# Editing an antibody against a copper chaperone

The target is a copper chaperone from Xanthomonadaceae: MRFLIRTGPAAPDVAALERALQAHDPAALVDLQPGGDAVRLSTWLSEGEIALAMKEAGYPALSSRLERLPSECCGGCGG

The starting antibody Fv, numbered sequentially along each chain, is: VH: QVQLQQSGAELMKPGASVKISCKSTGYTFTSDLMEWIKQRPGHGLEWIGEIGLKNGITNYNEKFKGKATFTADTSSNTAYMQLSSLTFEDSAVYYCARPGPGTSGDGLEYWGQGTSVTVSS VL: DIVMTQSPSSLSASLGGRVTITCKASQDVFGLVGWYQHRPGKGPRLLIHYTSKLQPGIPSRFSGGGSGRDYSFNISNLEPEDIATYYCLQTFKSGTFGGGTKLEIK

The predicted pose of the binder on its target:
């Protein structure tokens, strides 16, 4: 499953977010778009589990901006 | 041995501003969040918002945007909430609270003792 | 914002009895609901987090459940110390307390 967080100009620490997600889903990936104001997530975690991980990492505003993306972009679309 | 110690009671006039502190001691944390809660007699508990203590990122209840402003001093493990343009509706007890290691950021295990703010002409 | 509608607003029950309090969220909160006790003259206390996870030191006569938008909280074998106001809190997006339930024991 893939998710989007619109971060605005204050981009988060991608490595810290990825570590927080990977504590619950070791295959989780976090991608900050170059020049963009968004972070993309690829993970098996539910929206609630993602929100909890964001709070654990100290990014409360990010958990409030979480959106699920259409499944056509996920790596598991064929599987 | 975890403690959240808040600053003392405040008697304020309408239109003034007040700044409440919340110092964290004795911590082993899974989260760096500080939450702020208002307890007004007859109105129950209200969530004001939260701040990441190390990154300074805030998230406010829409009702309190423009009323409350959070800051943090990471060197002293102290969070602050400023309430501006005080009115009689701002008379309340204000709590700081934090998640503990057993709650993973979804439960407010540690609470300050509360700070009473009284707005009176 | 997510609204938490808590019912009932007040309860009266007998010692040794059982009560149920509910909270309904305006949207799915994915189990990110905690239950808090607020006794007169004391600060709030966390009883249950993540729907049903009991805090250490809280008696097992307190329990919680639910999913999606619908959450419940139960107290069995009521004791005099249970006189308090109880609140749900969702923390999925920002935070929202329910309106509270004032429990009296007759």

Every structure and every shift in binding here is a computed prediction, unconfirmed by experiment.

## The heavy-chain loops and light-chain CDR-L3

How would you categorise aspartate in place of heavy-chain Ser31 with lysine in place of heavy-chain Gly52: affinity-enhancing, affinity-reducing or affinity-neutral? Affinity-reducing, by prediction. The lysine hydrogen-bonds to the backbone of target Gly58 and meets target Tyr59, while the aspartate finds no steady partner. Elsewhere, heavy-chain Glu50 loses its salt bridge to target Lys55, and heavy-chain Asn55 its own bond to that Gly58. The long side chain may be displacing its neighbours. The starting design remains the running best.

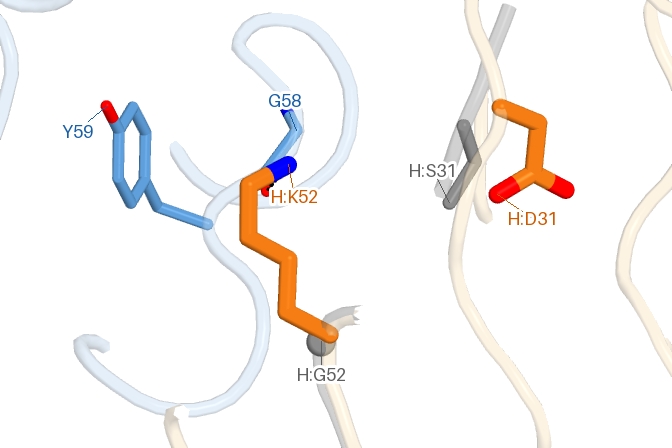
Heavy-chain Lys52 and Asp31 with target Gly58 and Tyr59, the old binder overlaid on the new pose, with old side chains gray, new ones orange and target residues blue. Throughout, dashed lines are the polar contacts of just the one model drawn; the text counts only contacts that most of the models share.

Suppose we skip tyrosine in place of heavy-chain Ile57 with glycine in place of light-chain Ser94. Would we miss a better binder? Yes, predicted binding improves, and both edits are carried forward. Isoleucine rests against target Tyr59; the larger tyrosine also reaches target Leu62 and Ala10, hydrogen-bonding to the alanine's backbone. The glycine turns a glancing contact with target Ser64 into a backbone hydrogen bond. Either edit could supply the gain.

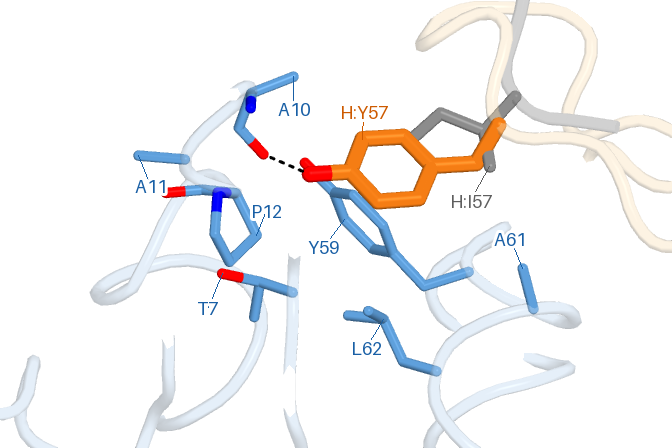
Tyrosine in place of heavy-chain Ile57, with target Ala10, Tyr59 and Leu62.

Is it an upgrade to give the heavy chain tryptophan in place of Glu50, arginine in place of Asn59 and tyrosine in place of Gly105? No, a large predicted downgrade, with no reliable pose. Glu50 pairs with target Lys55, Asn59 hydrogen-bonds to target Ser64, and Gly105 grazes target Leu52 and Lys55. Bulkier residues plausibly crowd these sites while removing their polar partners.

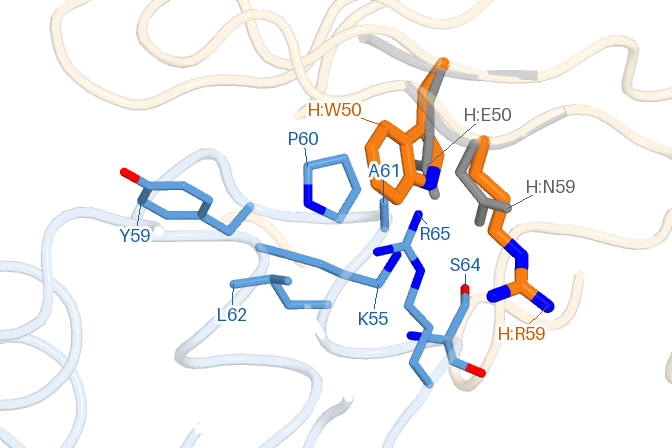
Heavy-chain Trp50 and Arg59 overlaid on the earlier pose, with target Lys55, Pro60 and Ser64.

Briefly, what do serine in place of heavy-chain Thr30, valine in place of heavy-chain Ser31 and valine in place of light-chain Thr91 do to binding? They are predicted to improve it, and all join the running best. Heavy-chain position 31 trades a hydrogen bond to the backbone of target Lys55 for packing against target Glu56, which position 30 still only brushes. Light-chain Val91 keeps its backbone hydrogen bond to target Lys55 and now also nestles against it. Lysine and glutamate have nonpolar stems beneath their charged tips, which may be why valines suit them.

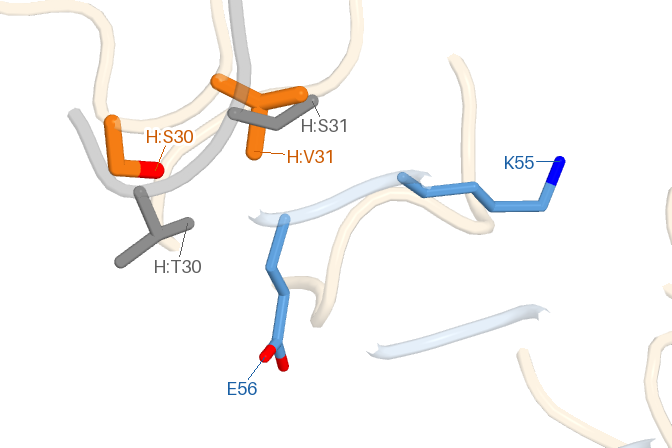
Heavy-chain Val31 and Ser30, with target Lys55 and Glu56.

## Around target Leu52, Glu56 and Tyr59

Do alanine in place of heavy-chain Tyr57, tyrosine in place of heavy-chain Asn59 and isoleucine in place of light-chain Leu32 bring stronger binding? No, modelled binding roughly matches the running best, which stays. Alanine gives up the ring's contacts and touches target Pro60. The new tyrosine lies against target Ser64 instead of hydrogen-bonding to it, and isoleucine reaches target Leu52 as well as Gly48. Gains and losses may cancel.

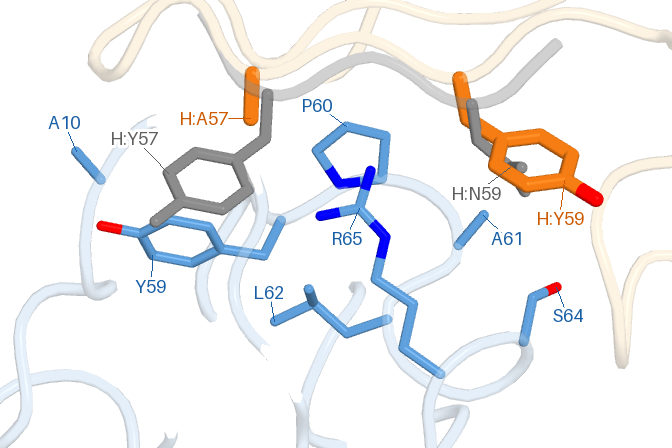
Heavy-chain Ala57 and Tyr59, with target Tyr59, Pro60, Ala61 and Ser64.

Would you class lysine in place of heavy-chain Asp32 with arginine in place of light-chain Tyr50 as enhancing, reducing or neutral? About neutral for predicted affinity, so neither is kept. Heavy-chain position 32 only skims target Gly58 with either charge, so it is probably too peripheral to matter much. Arginine reaches target Leu52 where tyrosine has no lasting contact, without evident benefit.

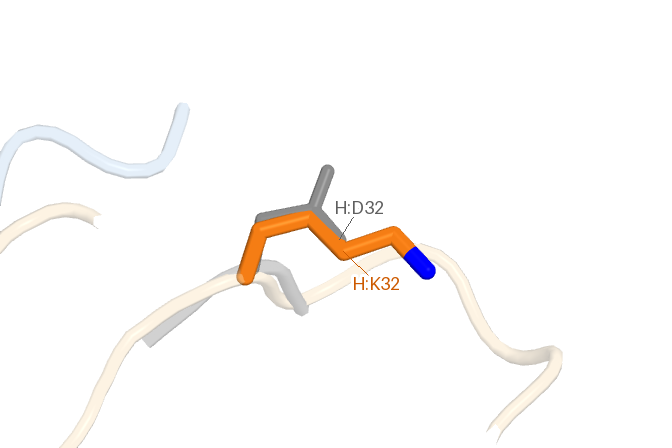
Lysine in place of heavy-chain Asp32, with no target residue near enough to draw.

If we drop asparagine in place of heavy-chain Val31 with phenylalanine in place of light-chain Tyr50, do we lose a better binder? No, drop them; computed binding declines. Neither light-chain ring holds a steady contact. Asparagine abandons the packing on target Glu56 and restores the hydrogen bond to the backbone of target Lys55 that serine made. This suggests that packing is worth more here than that bond.

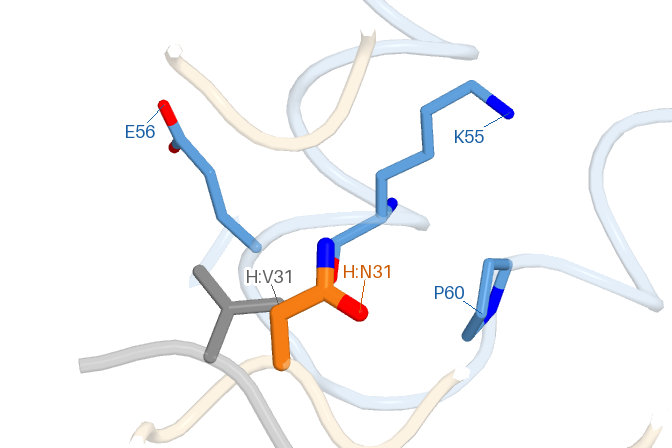
Asparagine in place of heavy-chain Val31, with target Lys55, Glu56 and Pro60.

Is phenylalanine in place of heavy-chain Tyr57 with aspartate in place of heavy-chain Gly105 an upgrade? No, more of a predicted sidegrade, and the running best stands. Lacking the hydroxyl, phenylalanine loses the hydrogen bond to target Ala10 but covers target Ala10, Pro12, Tyr59 and Leu62, so the bond may be dispensable. Aspartate gains contact with target Lys55, perhaps offset by repulsion from nearby target Glu56.

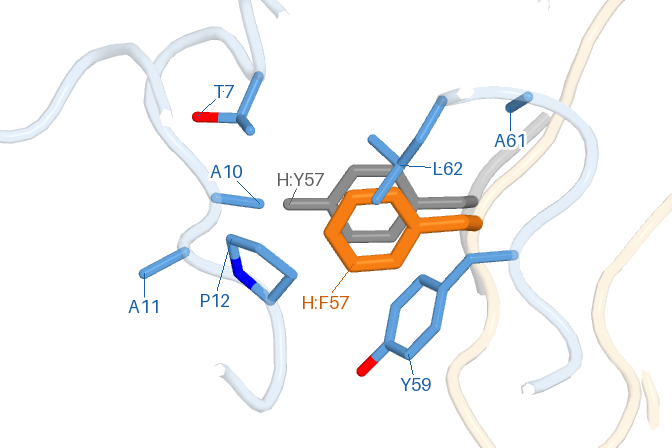
Phenylalanine in place of heavy-chain Tyr57, with target Ala10, Pro12, Tyr59 and Leu62.

## Around target Gly48 and Gly58

Does leucine in place of light-chain Phe30 with proline in place of light-chain Gly94 strengthen binding? No, predicted binding weakens sharply, and no dependable pose emerges. The phenylalanine covers target Glu47 and Gly48, and the glycine's backbone bonds to target Ser64. Leucine offers no flat face, and proline stiffens the backbone and removes its amide hydrogen; either could be costly.

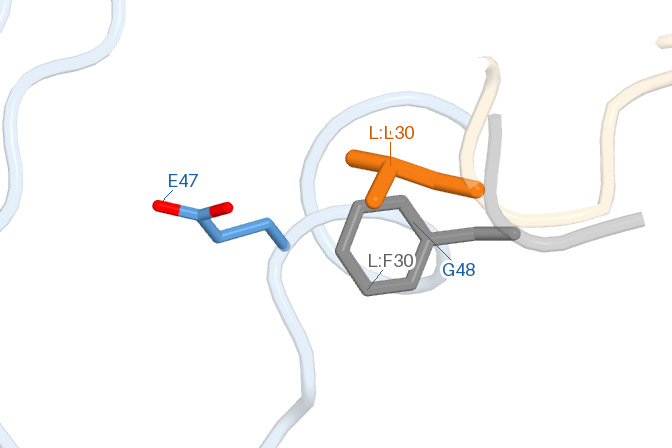
Leucine in place of light-chain Phe30, with target Glu47 and Gly48.

Where does aspartate in place of heavy-chain Asn55 with asparagine in place of light-chain Leu32 belong: enhancing, reducing or neutral? Strongly affinity-reducing in the prediction, with the pose uncertain. Asn55 hydrogen-bonds to the backbone of target Gly58; if it donates to the carbonyl, aspartate cannot stand in. The light chain also loses a nonpolar cover for target Gly48.

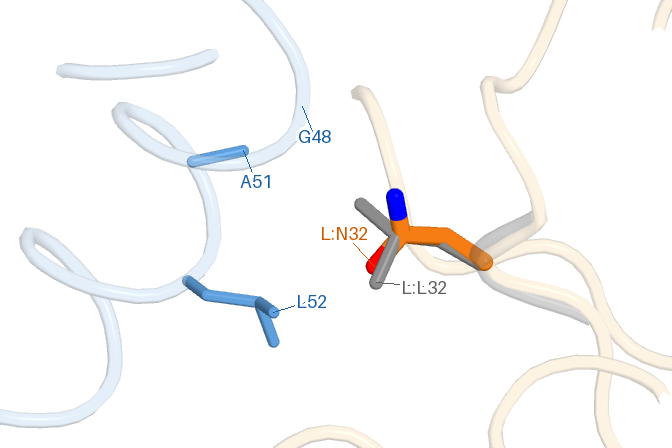
Asparagine in place of light-chain Leu32, overlaid on the earlier pose, with target Gly48, Ala51 and Leu52.

Would passing over phenylalanine in place of heavy-chain Asn55 with proline in place of light-chain Leu32 cost us a better binder? No, expected binding falls steeply, and the complex cannot be placed with confidence. Phenylalanine's side chain cannot hydrogen-bond to target Gly58, and proline may distort the loop facing target Gly48.

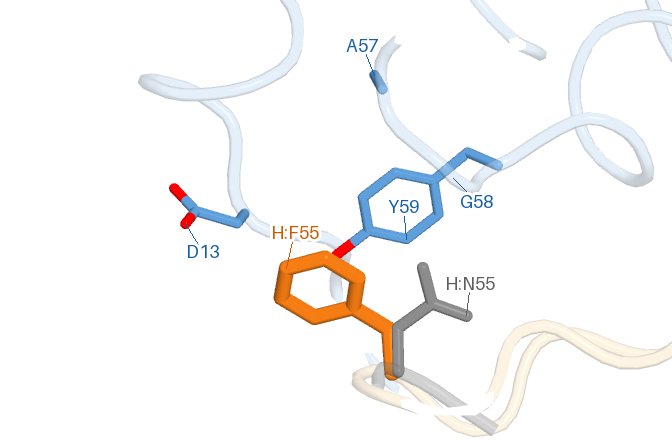
Phenylalanine in place of heavy-chain Asn55, overlaid on the earlier pose, with target Ala57, Gly58 and Tyr59.

In short, how does asparagine in place of heavy-chain Ser30 with serine in place of heavy-chain Asn55 affect binding? It impairs predicted binding greatly. Yet the serine keeps both the bond to target Gly58 and the contact with target Tyr59, and position 30 still grazes target Glu56. The contacts do not explain this step.

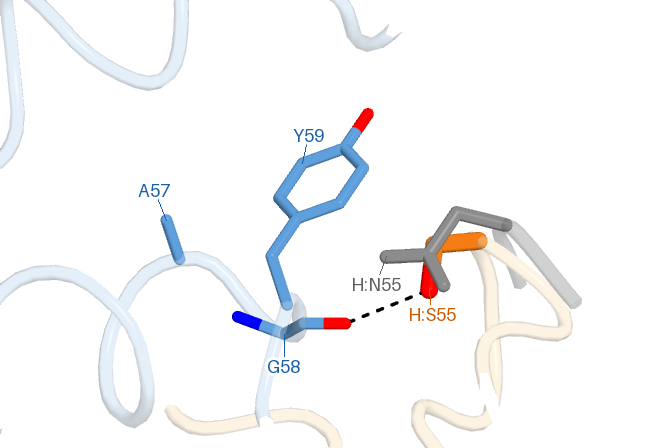
Serine in place of heavy-chain Asn55, with target Ala57, Gly58 and Tyr59.

## Target Lys55 and the neighbouring loop

Are leucine in place of heavy-chain Tyr57, aspartate in place of heavy-chain Ser104 and phenylalanine in place of light-chain Leu32 an upgrade? No, a large computed downgrade, in a different pose. Leucine meets target Thr7 instead of Ala10, Tyr59 and Leu62, and position 104 shifts from target Leu52 to Lys55. Phenylalanine leaves target Gly48 for Ala51, Leu52, Lys55 and Ala61. These new contacts apparently cannot replace the old arrangement.

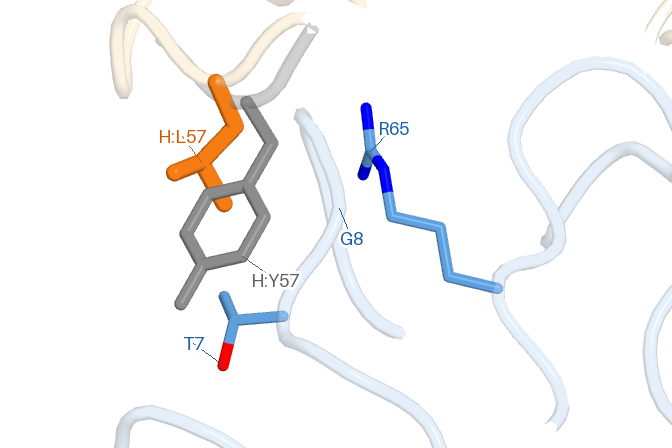
Leucine in place of heavy-chain Tyr57, the old binder overlaid on the new pose, with target Thr7, Gly8 and Arg65.

Quickly, what does proline in place of heavy-chain Leu33 with serine in place of light-chain Leu32 do? It badly impairs modelled binding and leaves no trustworthy pose. The heavy-chain leucine sits against target Pro60 and the light-chain one against target Gly48, so this step probably strips nonpolar support from both chains.

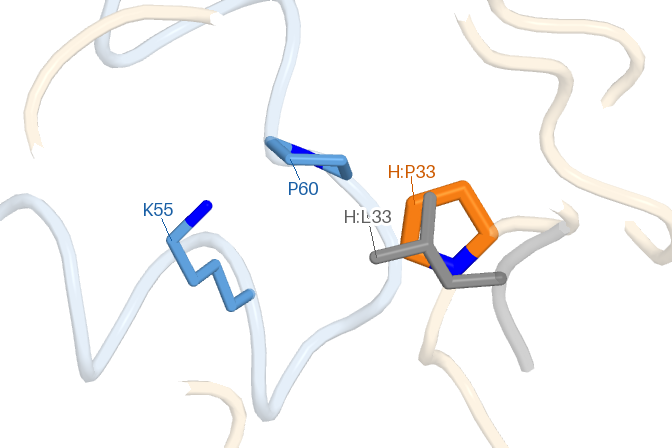
Proline in place of heavy-chain Leu33, overlaid on the earlier pose, with target Lys55 and Pro60.

Does a heavy chain with glutamine in place of Val31, lysine in place of Asn55 and glutamate in place of Gly105 give stronger binding? No, predicted binding is far weaker, with no settled pose. Long polar side chains may disrupt valine's packing on target Glu56 and asparagine's bond to target Gly58, or crowd target Lys55.

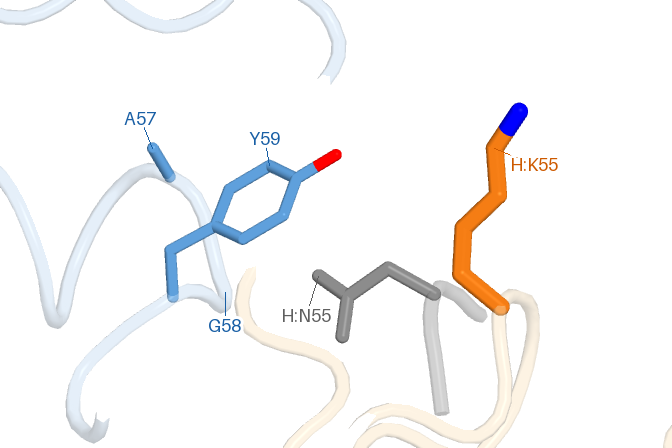
Lysine in place of heavy-chain Asn55, overlaid on the earlier pose, with target Ala57, Gly58 and Tyr59.

How would you categorise alanine in place of heavy-chain Gly52 with glycine in place of light-chain Lys93? Affinity-enhancing, by prediction, and both are kept. Alanine's methyl rests on target Gly58, which glycine hardly reaches, while the discarded lysine only skirts target Ser63, Ser64 and Leu66. Heavy-chain Ser30 gains a hydrogen bond to target Glu56, and heavy-chain Val31 meets target Lys55. In exchange, heavy-chain Tyr57 releases target Ala10 and Leu62, and heavy-chain Asn55 leaves target Tyr59. The antibody may be settling toward the helix's end, though neither edit can be credited alone.

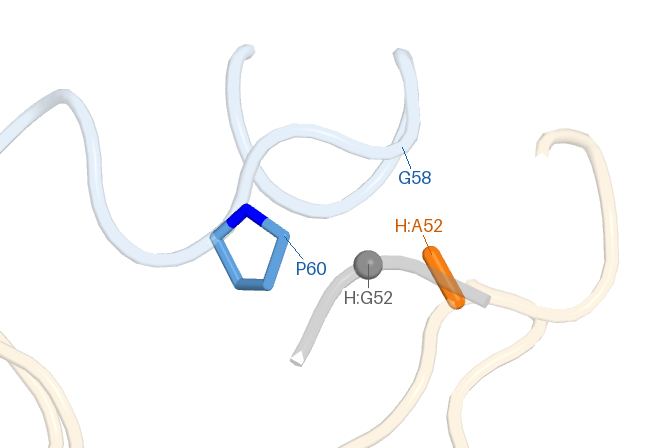
Alanine in place of heavy-chain Gly52, with target Gly58 and Pro60.

## The whole interface

The overall best carries heavy-chain Ser30, Val31, Ala52 and Tyr57 with light-chain Val91, Gly93 and Gly94. Its interface is confidently modelled, and it is predicted to bind far better than the start.

Its sequence is: VH: QVQLQQSGAELMKPGASVKISCKSTGYTFSVDLMEWIKQRPGHGLEWIGEIALKNGYTNYNEKFKGKATFTADTSSNTAYMQLSSLTFEDSAVYYCARPGPGTSGDGLEYWGQGTSVTVSS VL: DIVMTQSPSSLSASLGGRVTITCKASQDVFGLVGWYQHRPGKGPRLLIHYTSKLQPGIPSRFSGGGSGRDYSFNISNLEPEDIATYYCLQVFGGGTFGGGTKLEIK

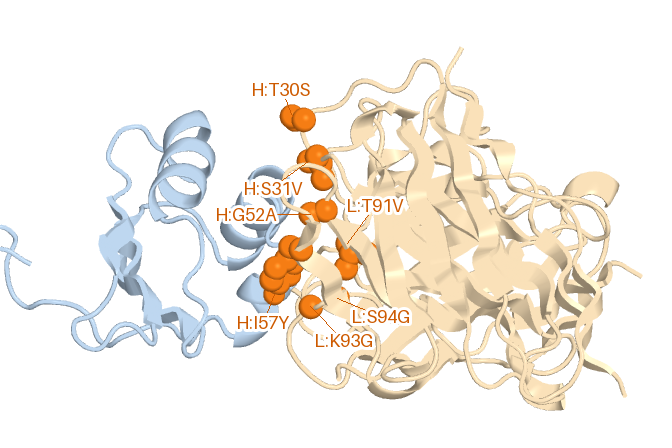
The final complex, target pale blue and binder pale orange, with side chains that differ from the start as orange spheres.

So what does this target want? Around target Lys55 and Glu56, the predictions favor compact nonpolar side chains, namely heavy-chain Val31 and Leu33 and light-chain Val91, with heavy-chain Ser30 adding a hydrogen bond. Along the target's Gly58 to Pro60 loop, they favor a heavy chain with a small alanine at 52, asparagine at 55 and an aromatic ring at 57, although alanine at 57 is tolerated alongside other edits. Hydrophobic light-chain Phe30, Leu32 and Phe92 cover the target helix from Glu47 to Leu52.

Since edits come in groups, the warnings are inferences. The predictions disfavor prolines in the contact loops, polar residues at light-chain 32, and combined bulk at heavy-chain 50, 59 and 105. Above all, they favor keeping heavy-chain Asn55, since every step that replaces it is predicted to bind far worse.